The binder covers a continuous patch of its target made from two helices, the edge of a strand and the loop leading into it. The middle of the patch is greasy, and charged residues surround it. The target is a RelE/ParE family toxin from Atopobiaceae, the toxin half of a toxin-antitoxin pair. Structures and outcomes alike are calculated here, not measured, so whether any of these designs really binds is unknown.

Target sequence: MTALNRENTSRELMHSLALSTRGWQPMAKMLYALTFLEDAETIYSPRVRKHLESVLSMLETFPESGTLVSSEYLKSRYGGEVRRCDVAPFYIVYTYERSTDTVRIRGLVPQRSTH

Starting binder: VKKKLLEKFKELLSKDLDEETYQRIQKEALKELQKQAEEYQKKNGAYISIKFEGDYLSVKVDRENPNAIKNFLPFLLDLFKSFMEYVIKFAEKQ

Folding the sequences together gives this model.
Amino acid sequence: MTALNRENTSRELMHSLALSTRGWQPMAKMLYALTFLEDAETIYSPRVRKHLESVLSMLETFPESGTLVSSEYLKSRYGGEVRRCDVAPFYIVYTYERSTDTVRIRGLVPQRSTH
Amino acid sequence: VKKKLLEKFKELLSKDLDEETYQRIQKEALKELQKQAEEYQKKNGAYISIKFEGDYLSVKVDRENPNAIKNFLPFLLDLFKSFMEYVIKFAEKQ
Repeated sequence: MTALNRENTSRELMHSLALSTRGWQPMAKMLYALTFLEDAETIYSPRVRKHLESVLSMLETFPESGTLVSSEYLKSRYGGEVRRCDVAPFYIVYTYERSTDTVRIRGLVPQRSTH
Repeated sequence: VKKKLLEKFKELLSKDLDEETYQRIQKEALKELQKQAEEYQKKNGAYISIKFEGDYLSVKVDRENPNAIKNFLPFLLDLFKSFMEYVIKFAEKQ
């Protein structure tokens, strides 16, 4: 940490920097896989649909906010940085390409409650 | 009805549609989706851009307008439903 990163609000500083760099830039380009759209058509719960919509909107502004996936299968299948967001009972699985500021929404994967 | 539509669409894509034919059908379906977007734009005063990039649907909305799309996911899924209907329609004409 630098001398400017004071003891009181290191987390708040990181949050401010993220907002500063994103707030004046174009929103990320959003690509929706047809397979994701097929999966989403099967969701009938209004609450789940509203949550999904909220997360998609959040990803357009903050494309790196999702959790990096540690699954070796998903990393080998999609290549690069595979991320997920919670939309119970699913995860949204997506990738983000920083050089083009592009989010690719890949699909919905059931959360495995047994784990 | 929705379940039947989705099943028919998936079956069509899994059968004997070569890539060139599918791309042609996607192009025709996109023209119809553009008309749907233009009608929405006239009604709601919002800009919506739709295109295909491979197996991805790109939908861009002017989010600076507070009335642009308040229920984006319902709109996105309605577009996809229309896309499935148009693909089936155009494939049956081939």

On the target, L34, L37, E38 and E41 line one helix, with R49, L52, E53 and E60 on the next. Y32 and its strand neighbors lie alongside, near R104 and R106. The 94-residue binder lays strand 2 (around 56 to 63) along the target's strand and loop, while its helix 3 (72 to 84) covers the greasy middle. Helix 1 touches E38 at the rim. Each trial changes the running best, which at first is the starting design.

## Trial 1: L57S + R63Y

How does the L57S + R63Y substitution alter the interaction between binder and target?

Prediction: the interaction is greatly diminished, and the running best stays as it is. Both residues sit on strand 2. L57 rests on the target's L37 and shares a backbone hydrogen bond with Y32, while R63 touches M27 and forms a salt bridge with E60. The variant gives no reliable pose, so its contacts can't be compared. A likely factor is that tyrosine has no positive charge to offer E60.

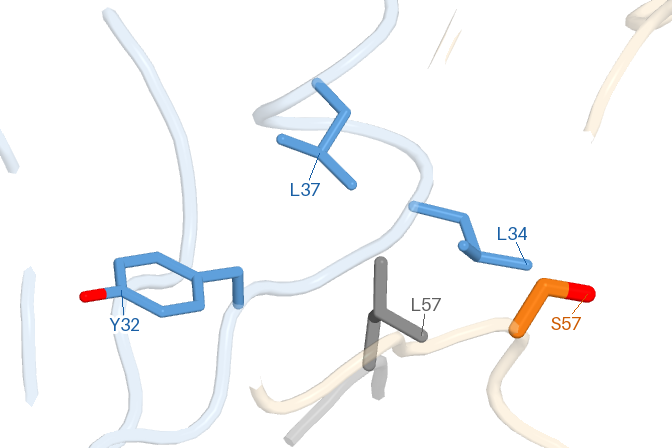
L57S, with the old side chain in gray, the new one in orange and target residues Y32, L34 and L37 in blue. The close-ups each come from a single predicted structure, whose polar contacts are dashed; the description keeps to bonds found in a majority of the models.

## Trial 2: K10E + F80L

Does K10E + F80L tend to improve or spoil binding to the target?

Prediction: it tends to spoil it badly, so neither mutation is kept. On helix 1, K10 lies against the target's E38 in a salt bridge, and E10 has no lasting contact. On helix 3, F80 covers L34, L37, E38 and E41, of which L80 keeps only the two leucines. The probable trouble at position 10 is charge, since glutamate and E38 are both negative. The two mutations are not separated here.

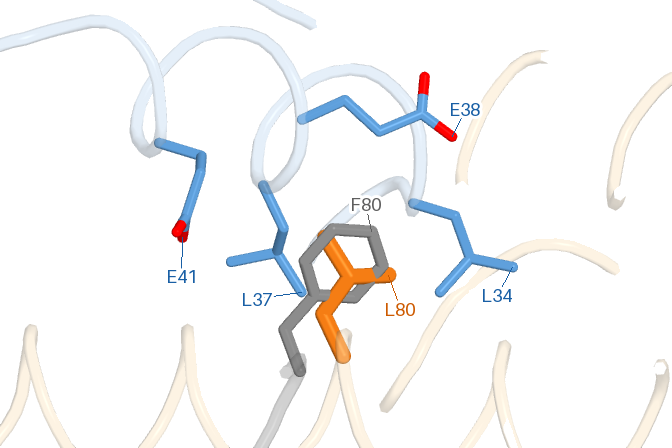
F80L, shown with target residues L34, L37, E38 and E41.

## Trial 3: L6V + K51I + R63M + F83L

Does L6V + K51I + R63M + F83L strengthen the binding of the binder to the target?

Prediction: no, binding gets much weaker, and the starting design remains the running best. The whole pose shifts. V6, on helix 1, still meets E38 and adds L34 and T35, and L83, on helix 3, keeps L34. I51, on strand 1, no longer sits near K29, a target residue whose positive charge matched that of K51. M63 loses both M27 and E60. One plausible cost is that uncharged methionine cannot replace arginine's salt bridge, though four mutations share the result.

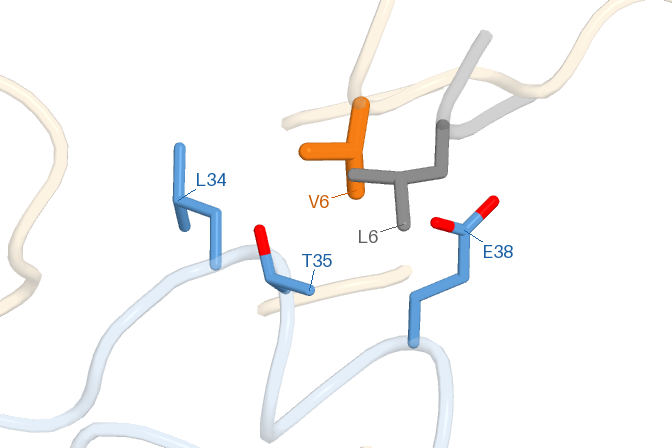
L6V, shown with target residues L34, T35 and E38.

## Trial 4: F72W + L73Y + L76A + F80L

Is F72W + L73Y + L76A + F80L favorable or unfavorable for binding?

Prediction: strongly unfavorable, so nothing carries forward. All four residues sit on helix 3. W72 stays on the target's Y32 and reaches L56, but the backbone hydrogen bond to E53 is gone. Y73 keeps R49, L52 and E53 and adds A40. L80 keeps L34 and L37 but gives up E38 and E41. A76 loses both Y32 and L37, perhaps simply because alanine is too small to fill leucine's place. The contacts cannot divide the blame.

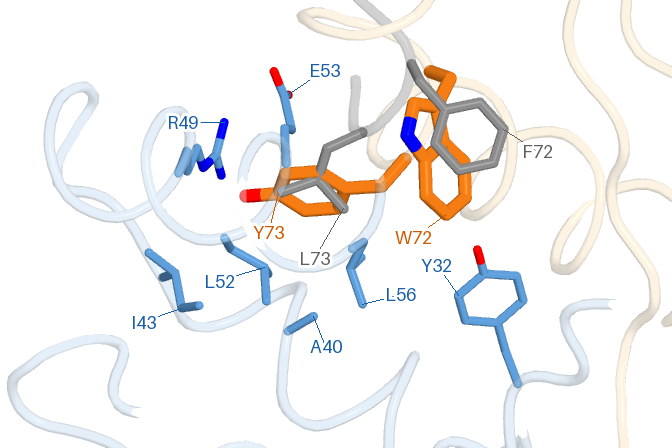
L73Y and F72W, shown with target residues Y32, A40, I43, R49, L52, E53 and L56.

## Trial 5: V59P + L73I

What is the expected affinity change for the V59P + L73I variant?

Prediction: a large decrease, leaving the running best unchanged. V59, in the middle of strand 2, makes only light contact with the target's M30 and Y32. L73, on helix 3, sits against R49, L52 and E53. No trustworthy pose emerges, so the new contacts are unknown. Proline may be the harsher change, because it lacks the backbone N–H that strands use for hydrogen bonding, but the trial does not test it alone.

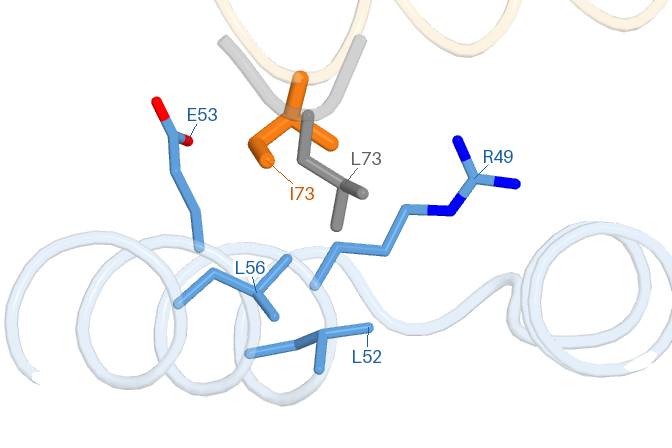
L73I, shown with target residues R49, L52, E53 and L56.

## Trial 6: L57M + S58N + P74K + L77N

How does the L57M + S58N + P74K + L77N substitution alter the interaction between binder and target?

Prediction: the interaction is greatly diminished, and the starting design still leads. The binder moves on the target. On strand 2, M57 leaves Y32 and L37 for L13 and M14, and N58 trades its light touch on K29, M30 and L31 for one on S16. On helix 3, K74 loses a slight contact with E53, while N77 gives up A40, keeps E41 with a hydrogen bond and gains L37. The contacts don't show which mutation causes the move.

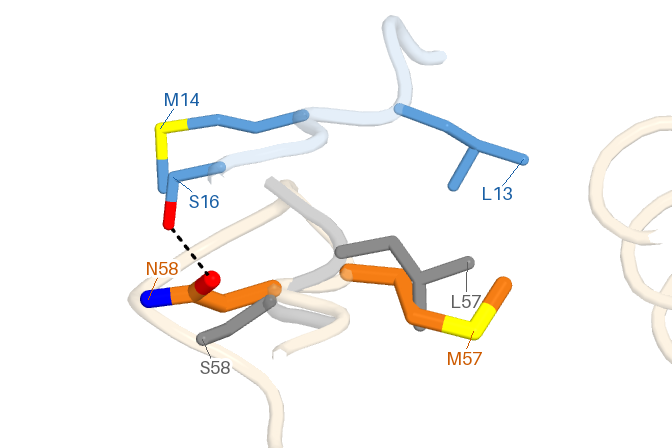
L57M and S58N, shown with target residues L13, M14 and S16.

## Trial 7: F9Y + F83Y

Does F9Y + F83Y tend to improve or spoil binding to the target?

Prediction: it tends to improve it, and both mutations carry forward in a new running best. F9, on helix 1, only grazes the target's E38, whereas Y9 settles against it. Y83, on helix 3, keeps the contact F83 has with L34, and the unchanged F52 now reaches L34 too. Tyrosine may suit this rim because it keeps the aromatic ring and adds a polar group. Which of the two matters more is not resolved.

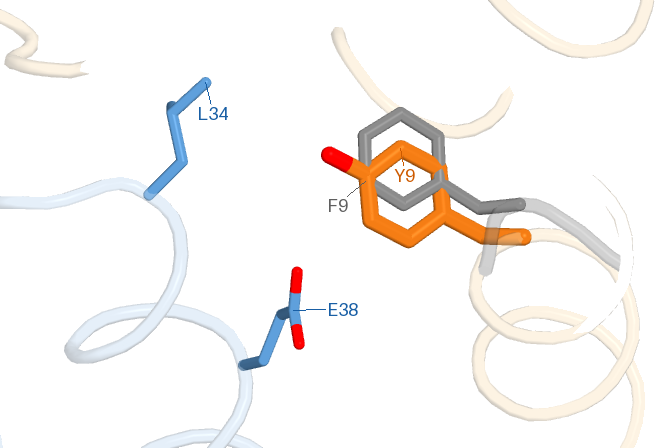
F9Y, shown with target residues L34 and E38.

## Trial 8: Y56D + L77N

Does Y56D + L77N strengthen the binding of the binder to the target?

Prediction: no, binding gets much weaker, so the trial 7 design stays the running best. On strand 2, Y56 spreads over the target's L31, Y32, A33, R104 and R106, with a hydrogen bond to R106. D56 keeps only A33 and R104, though it gains a salt bridge with R104. On helix 3, N77 has just a faint hold on A40 and E41. The new charge pair apparently fails to make up for the lost aromatic surface, with L77N as a possible contributor.

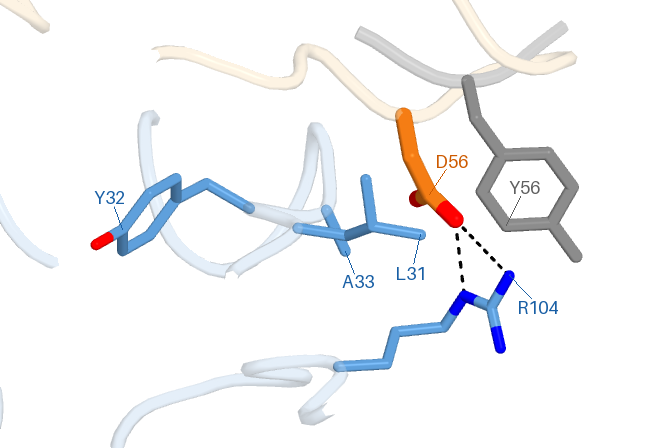
Y56D, shown with target residues L31, Y32, A33 and R104.

## Trial 9: E32K + S58A + K70P + F80L

Is E32K + S58A + K70P + F80L favorable or unfavorable for binding?

Prediction: strongly unfavorable, and none of the four is kept. Position 32, on helix 2, has no lasting contact before or after. A58, on strand 2, gains the target's L31, and P70, in a loop, touches E53 as lightly as K70 does. L80, on helix 3, keeps L34 and L37 but loses E38 and E41. Elsewhere, F72 leaves Y32 and M84 leaves E41. These changes are mixed and don't clearly explain so large a drop.

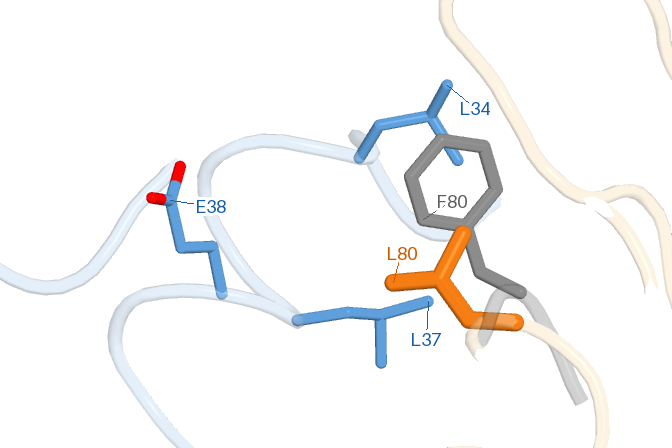
F80L, shown with target residues L34, L37 and E38.

## Trial 10: Y56F + V61T + D62F + E64K

What is the expected affinity change for the Y56F + V61T + D62F + E64K variant?

Prediction: an increase, and all four mutations join F9Y and F83Y in the new running best. On strand 2, F56 loses the hydrogen bond to the target's R106 but still covers the same five residues. T61, once without contact, meets M27 and hydrogen-bonds to E60. F62, replacing another contact-free residue, lies against S16, L19, W24, Q25 and P26. In the loop beyond, K64 rests on W24. A large aromatic probably suits the pocket around W24 better than a charged aspartate, but the gain belongs to the group.

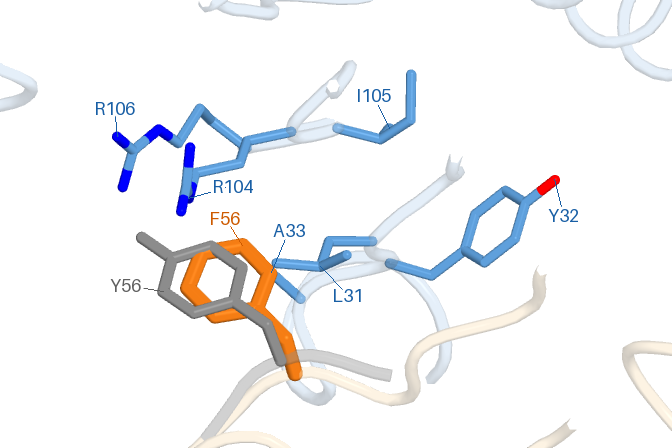
Y56F, shown with target residues L31, Y32, A33, R104, I105 and R106.

## Trial 11: K51P + R63F + F80R + Y83E

How does the K51P + R63F + F80R + Y83E substitution alter the interaction between binder and target?

Prediction: the interaction is greatly diminished, so the trial 10 design remains the running best. K51, on strand 1, sits near the target's K29. On strand 2, R63 holds Q25, M27 and E60. On helix 3, F80 covers L34, L37, E38 and E41, and Y83 touches L34. The variant's pose is too uncertain to say what replaces these contacts. Placing charged side chains at 80 and 83, beside greasy leucines, is a likely part of the problem.

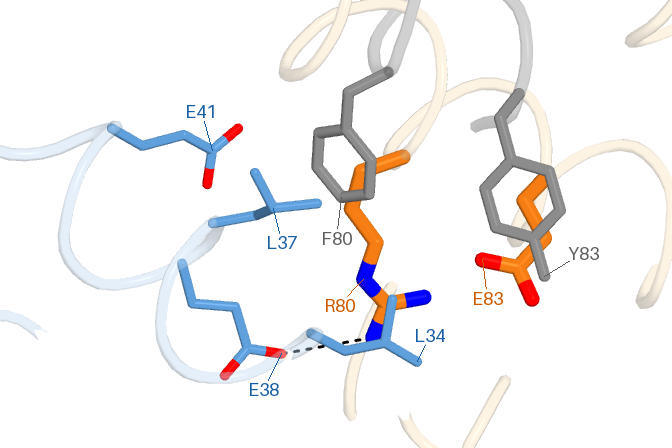
F80R and Y83E, shown with target residues L34, L37, E38 and E41.

## Trial 12: R63K + F80L

Does R63K + F80L tend to improve or spoil binding to the target?

Prediction: it seems to do neither, and the running best is kept as it is. K63, on strand 2, retains everything R63 has: the backbone hydrogen bond with the target's Q25, the contact with M27 and the salt bridge with E60. L80, on helix 3, keeps L37 and E38 but loses L34 and E41. Keeping the positive charge at 63 presumably helps this pair stay level, and here F80L brings no clear penalty.

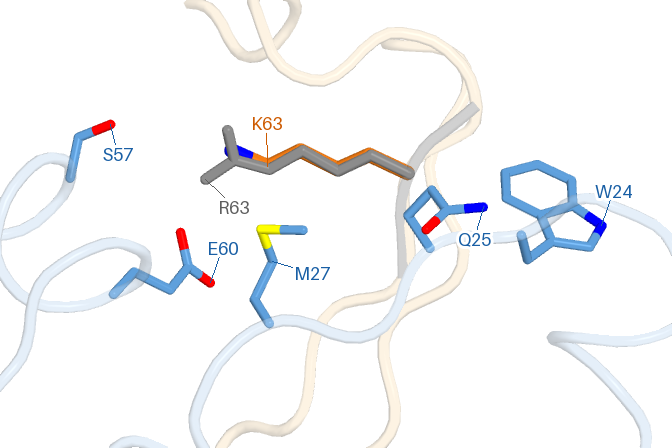
R63K, shown with target residues W24, Q25, M27, S57 and E60.

## Trial 13: F52Y + E53L + F62R + N71R

Does F52Y + E53L + F62R + N71R strengthen the binding of the binder to the target?

Prediction: no, binding gets much weaker, and nothing is carried forward. R62, on strand 2, loses all five of F62's target contacts: S16, L19, W24, Q25 and P26. Its neighbors K60 and T61 also let go of M27. On strand 1, L53 gains L31 but loses the salt bridge with K29, and Y52 still only brushes L34. R71, in a loop, touches E53 as faintly as N71 does. The charged arginine seems a poor stand-in for an aromatic ring at 62, though E53L may also contribute.

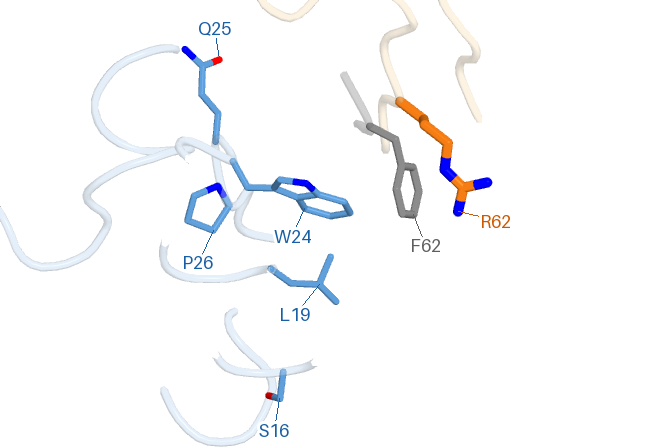
F62R, shown with target residues S16, L19, W24, Q25 and P26.

## Trial 14: L73V + L76Y

Is L73V + L76Y favorable or unfavorable for binding?

Prediction: strongly unfavorable, leaving the running best in place. Both residues sit on helix 3. V73 keeps E53, including the backbone hydrogen bond, but loses the target's R49 and L52, perhaps because valine is shorter than leucine. Y76 still touches Y32 and L37. Farther off, L6, Y9 and K10 all come away from E38, while V1 moves in on E38 and L34. Either mutation could lie behind that rearrangement.

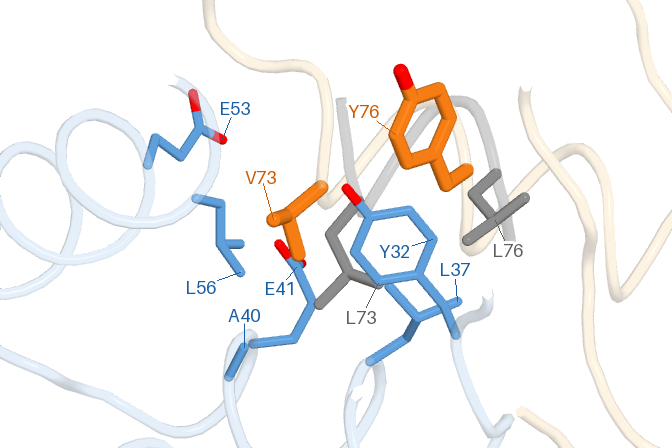
L73V and L76Y, shown with target residues Y32, L37, A40, E41, E53 and L56.

## Trial 15: K10Y + E53V + F56M + L77Y

What is the expected affinity change for the K10Y + E53V + F56M + L77Y variant?

Prediction: a large decrease, so all four are dropped. Y10, on helix 1, leaves the target's E38 and barely reaches L34. V53, on strand 1, gives up the salt bridge with K29. M56, on strand 2, holds L31, Y32 and A33 but loses R104 and R106. Y77, on helix 3, keeps E41 and loses A40. One plausible cost is at 53, where valine has no charge to offer K29, but the four are not separated.

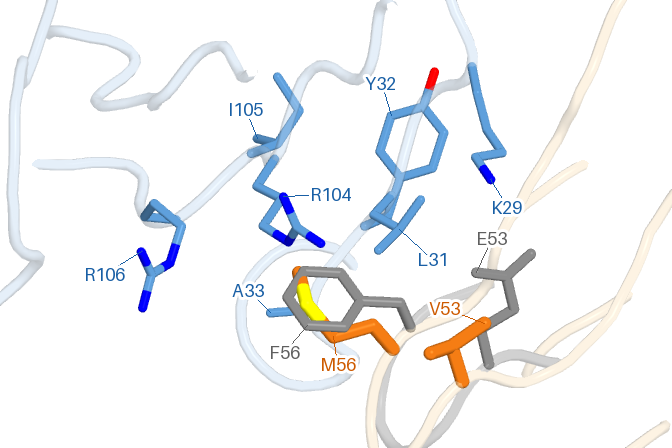
F56M and E53V, shown with target residues K29, L31, Y32, A33, R104, I105 and R106.

## Trial 16: L6I + F72Y

How does the L6I + F72Y substitution alter the interaction between binder and target?

Prediction: it leaves the interaction about unaltered, and the running best does not change. I6, on helix 1, has a looser hold on the target's E38, with light touches on E41 and T42. Y72, on helix 3, stays on Y32, adds a hydrogen bond to it and keeps the backbone hydrogen bond to E53. K10 also regains its salt bridge with E38. The gains and the loosened contact may roughly cancel.

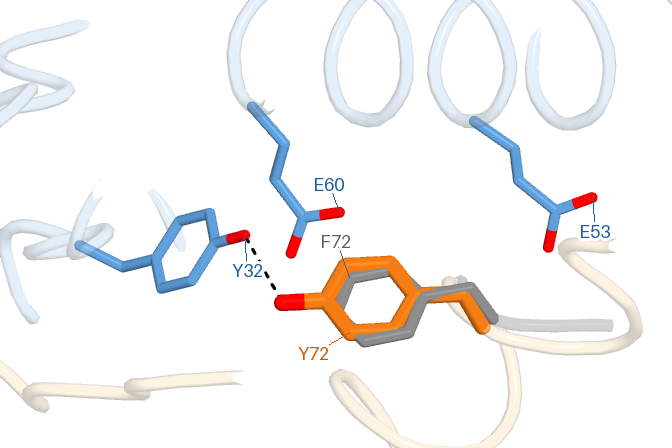
F72Y, shown with target residues Y32, E53 and E60.

## Trial 17: D55S + L57V + F80H + Y83W

Does D55S + L57V + F80H + Y83W tend to improve or spoil binding to the target?

Prediction: it tends to spoil it badly, and the running best stands. S55, in a loop, keeps its backbone hydrogen bond with the target's L34, and V57, on strand 2, keeps both Y32 and L37. The losses are on helix 3, where H80 retains only L37 and W83 no longer holds L34. Histidine is smaller and more polar than phenylalanine, which may suit this greasy surface less well. The share of each mutation is unknown.

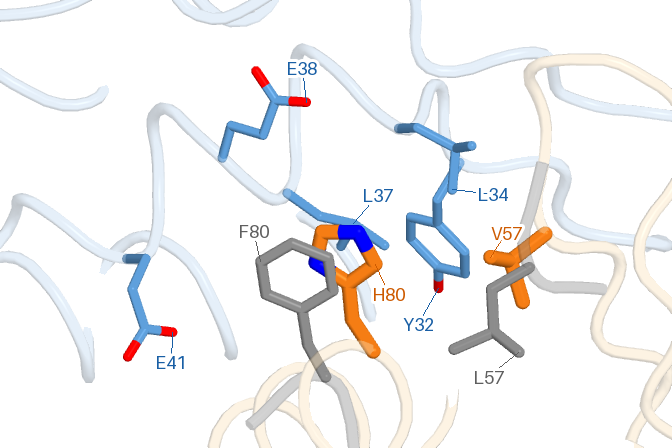
L57V and F80H, shown with target residues Y32, L34, L37, E38 and E41.

## The overall best, and what this target wants

The overall best is the trial 10 design: the starting binder plus F9Y, F83Y, Y56F, V61T, D62F and E64K. It is predicted to bind better than the start.

Final binder: VKKKLLEKYKELLSKDLDEETYQRIQKEALKELQKQAEEYQKKNGAYISIKFEGDFLSVKTFRKNPNAIKNFLPFLLDLFKSYMEYVIKFAEKQ

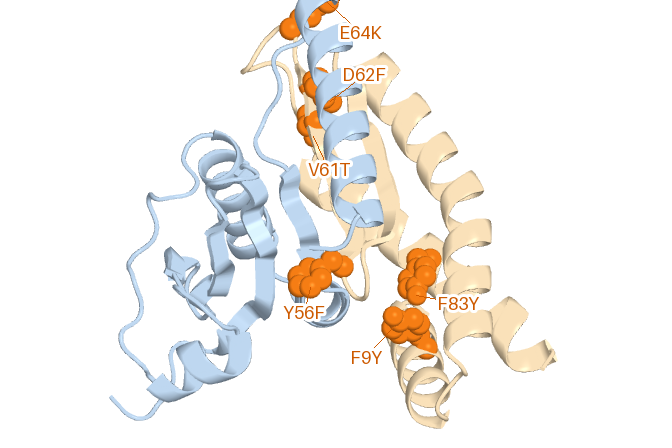
The whole final complex, with the target in pale blue, the binder in pale orange and the side chains that differ from the start as orange spheres.

The predictions favor a greasy helix 3 over the target's L34, L37 and Y32. Leucine stays at 73, 76 and 77, where every replacement tried belongs to a much weaker group. Position 80 favors a greasy side chain: leucine holds level in one pairing but appears in three poor groups, and arginine and histidine also fare badly in company. An aromatic suits 72, where tyrosine is tolerated alongside L6I, and tyrosine is the favored choice at 83.

On strand 2, the predictions favor a broad aromatic at 56 against L31, Y32 and the nearby arginines, leucine at 57, and phenylalanine at 62 beside W24 and P26. Position 63 wants a positive charge for E60, and lysine appears to serve as well as arginine.

At the rim, the predictions favor glutamate at 53 to pair with K29, lysine at 10 facing E38, and tyrosine at 9. The things to avoid are negative charge near E38, charged or strongly polar side chains over the leucines, and proline within the strands. Most of these lessons come from mutations made together, so they are leads to test one at a time.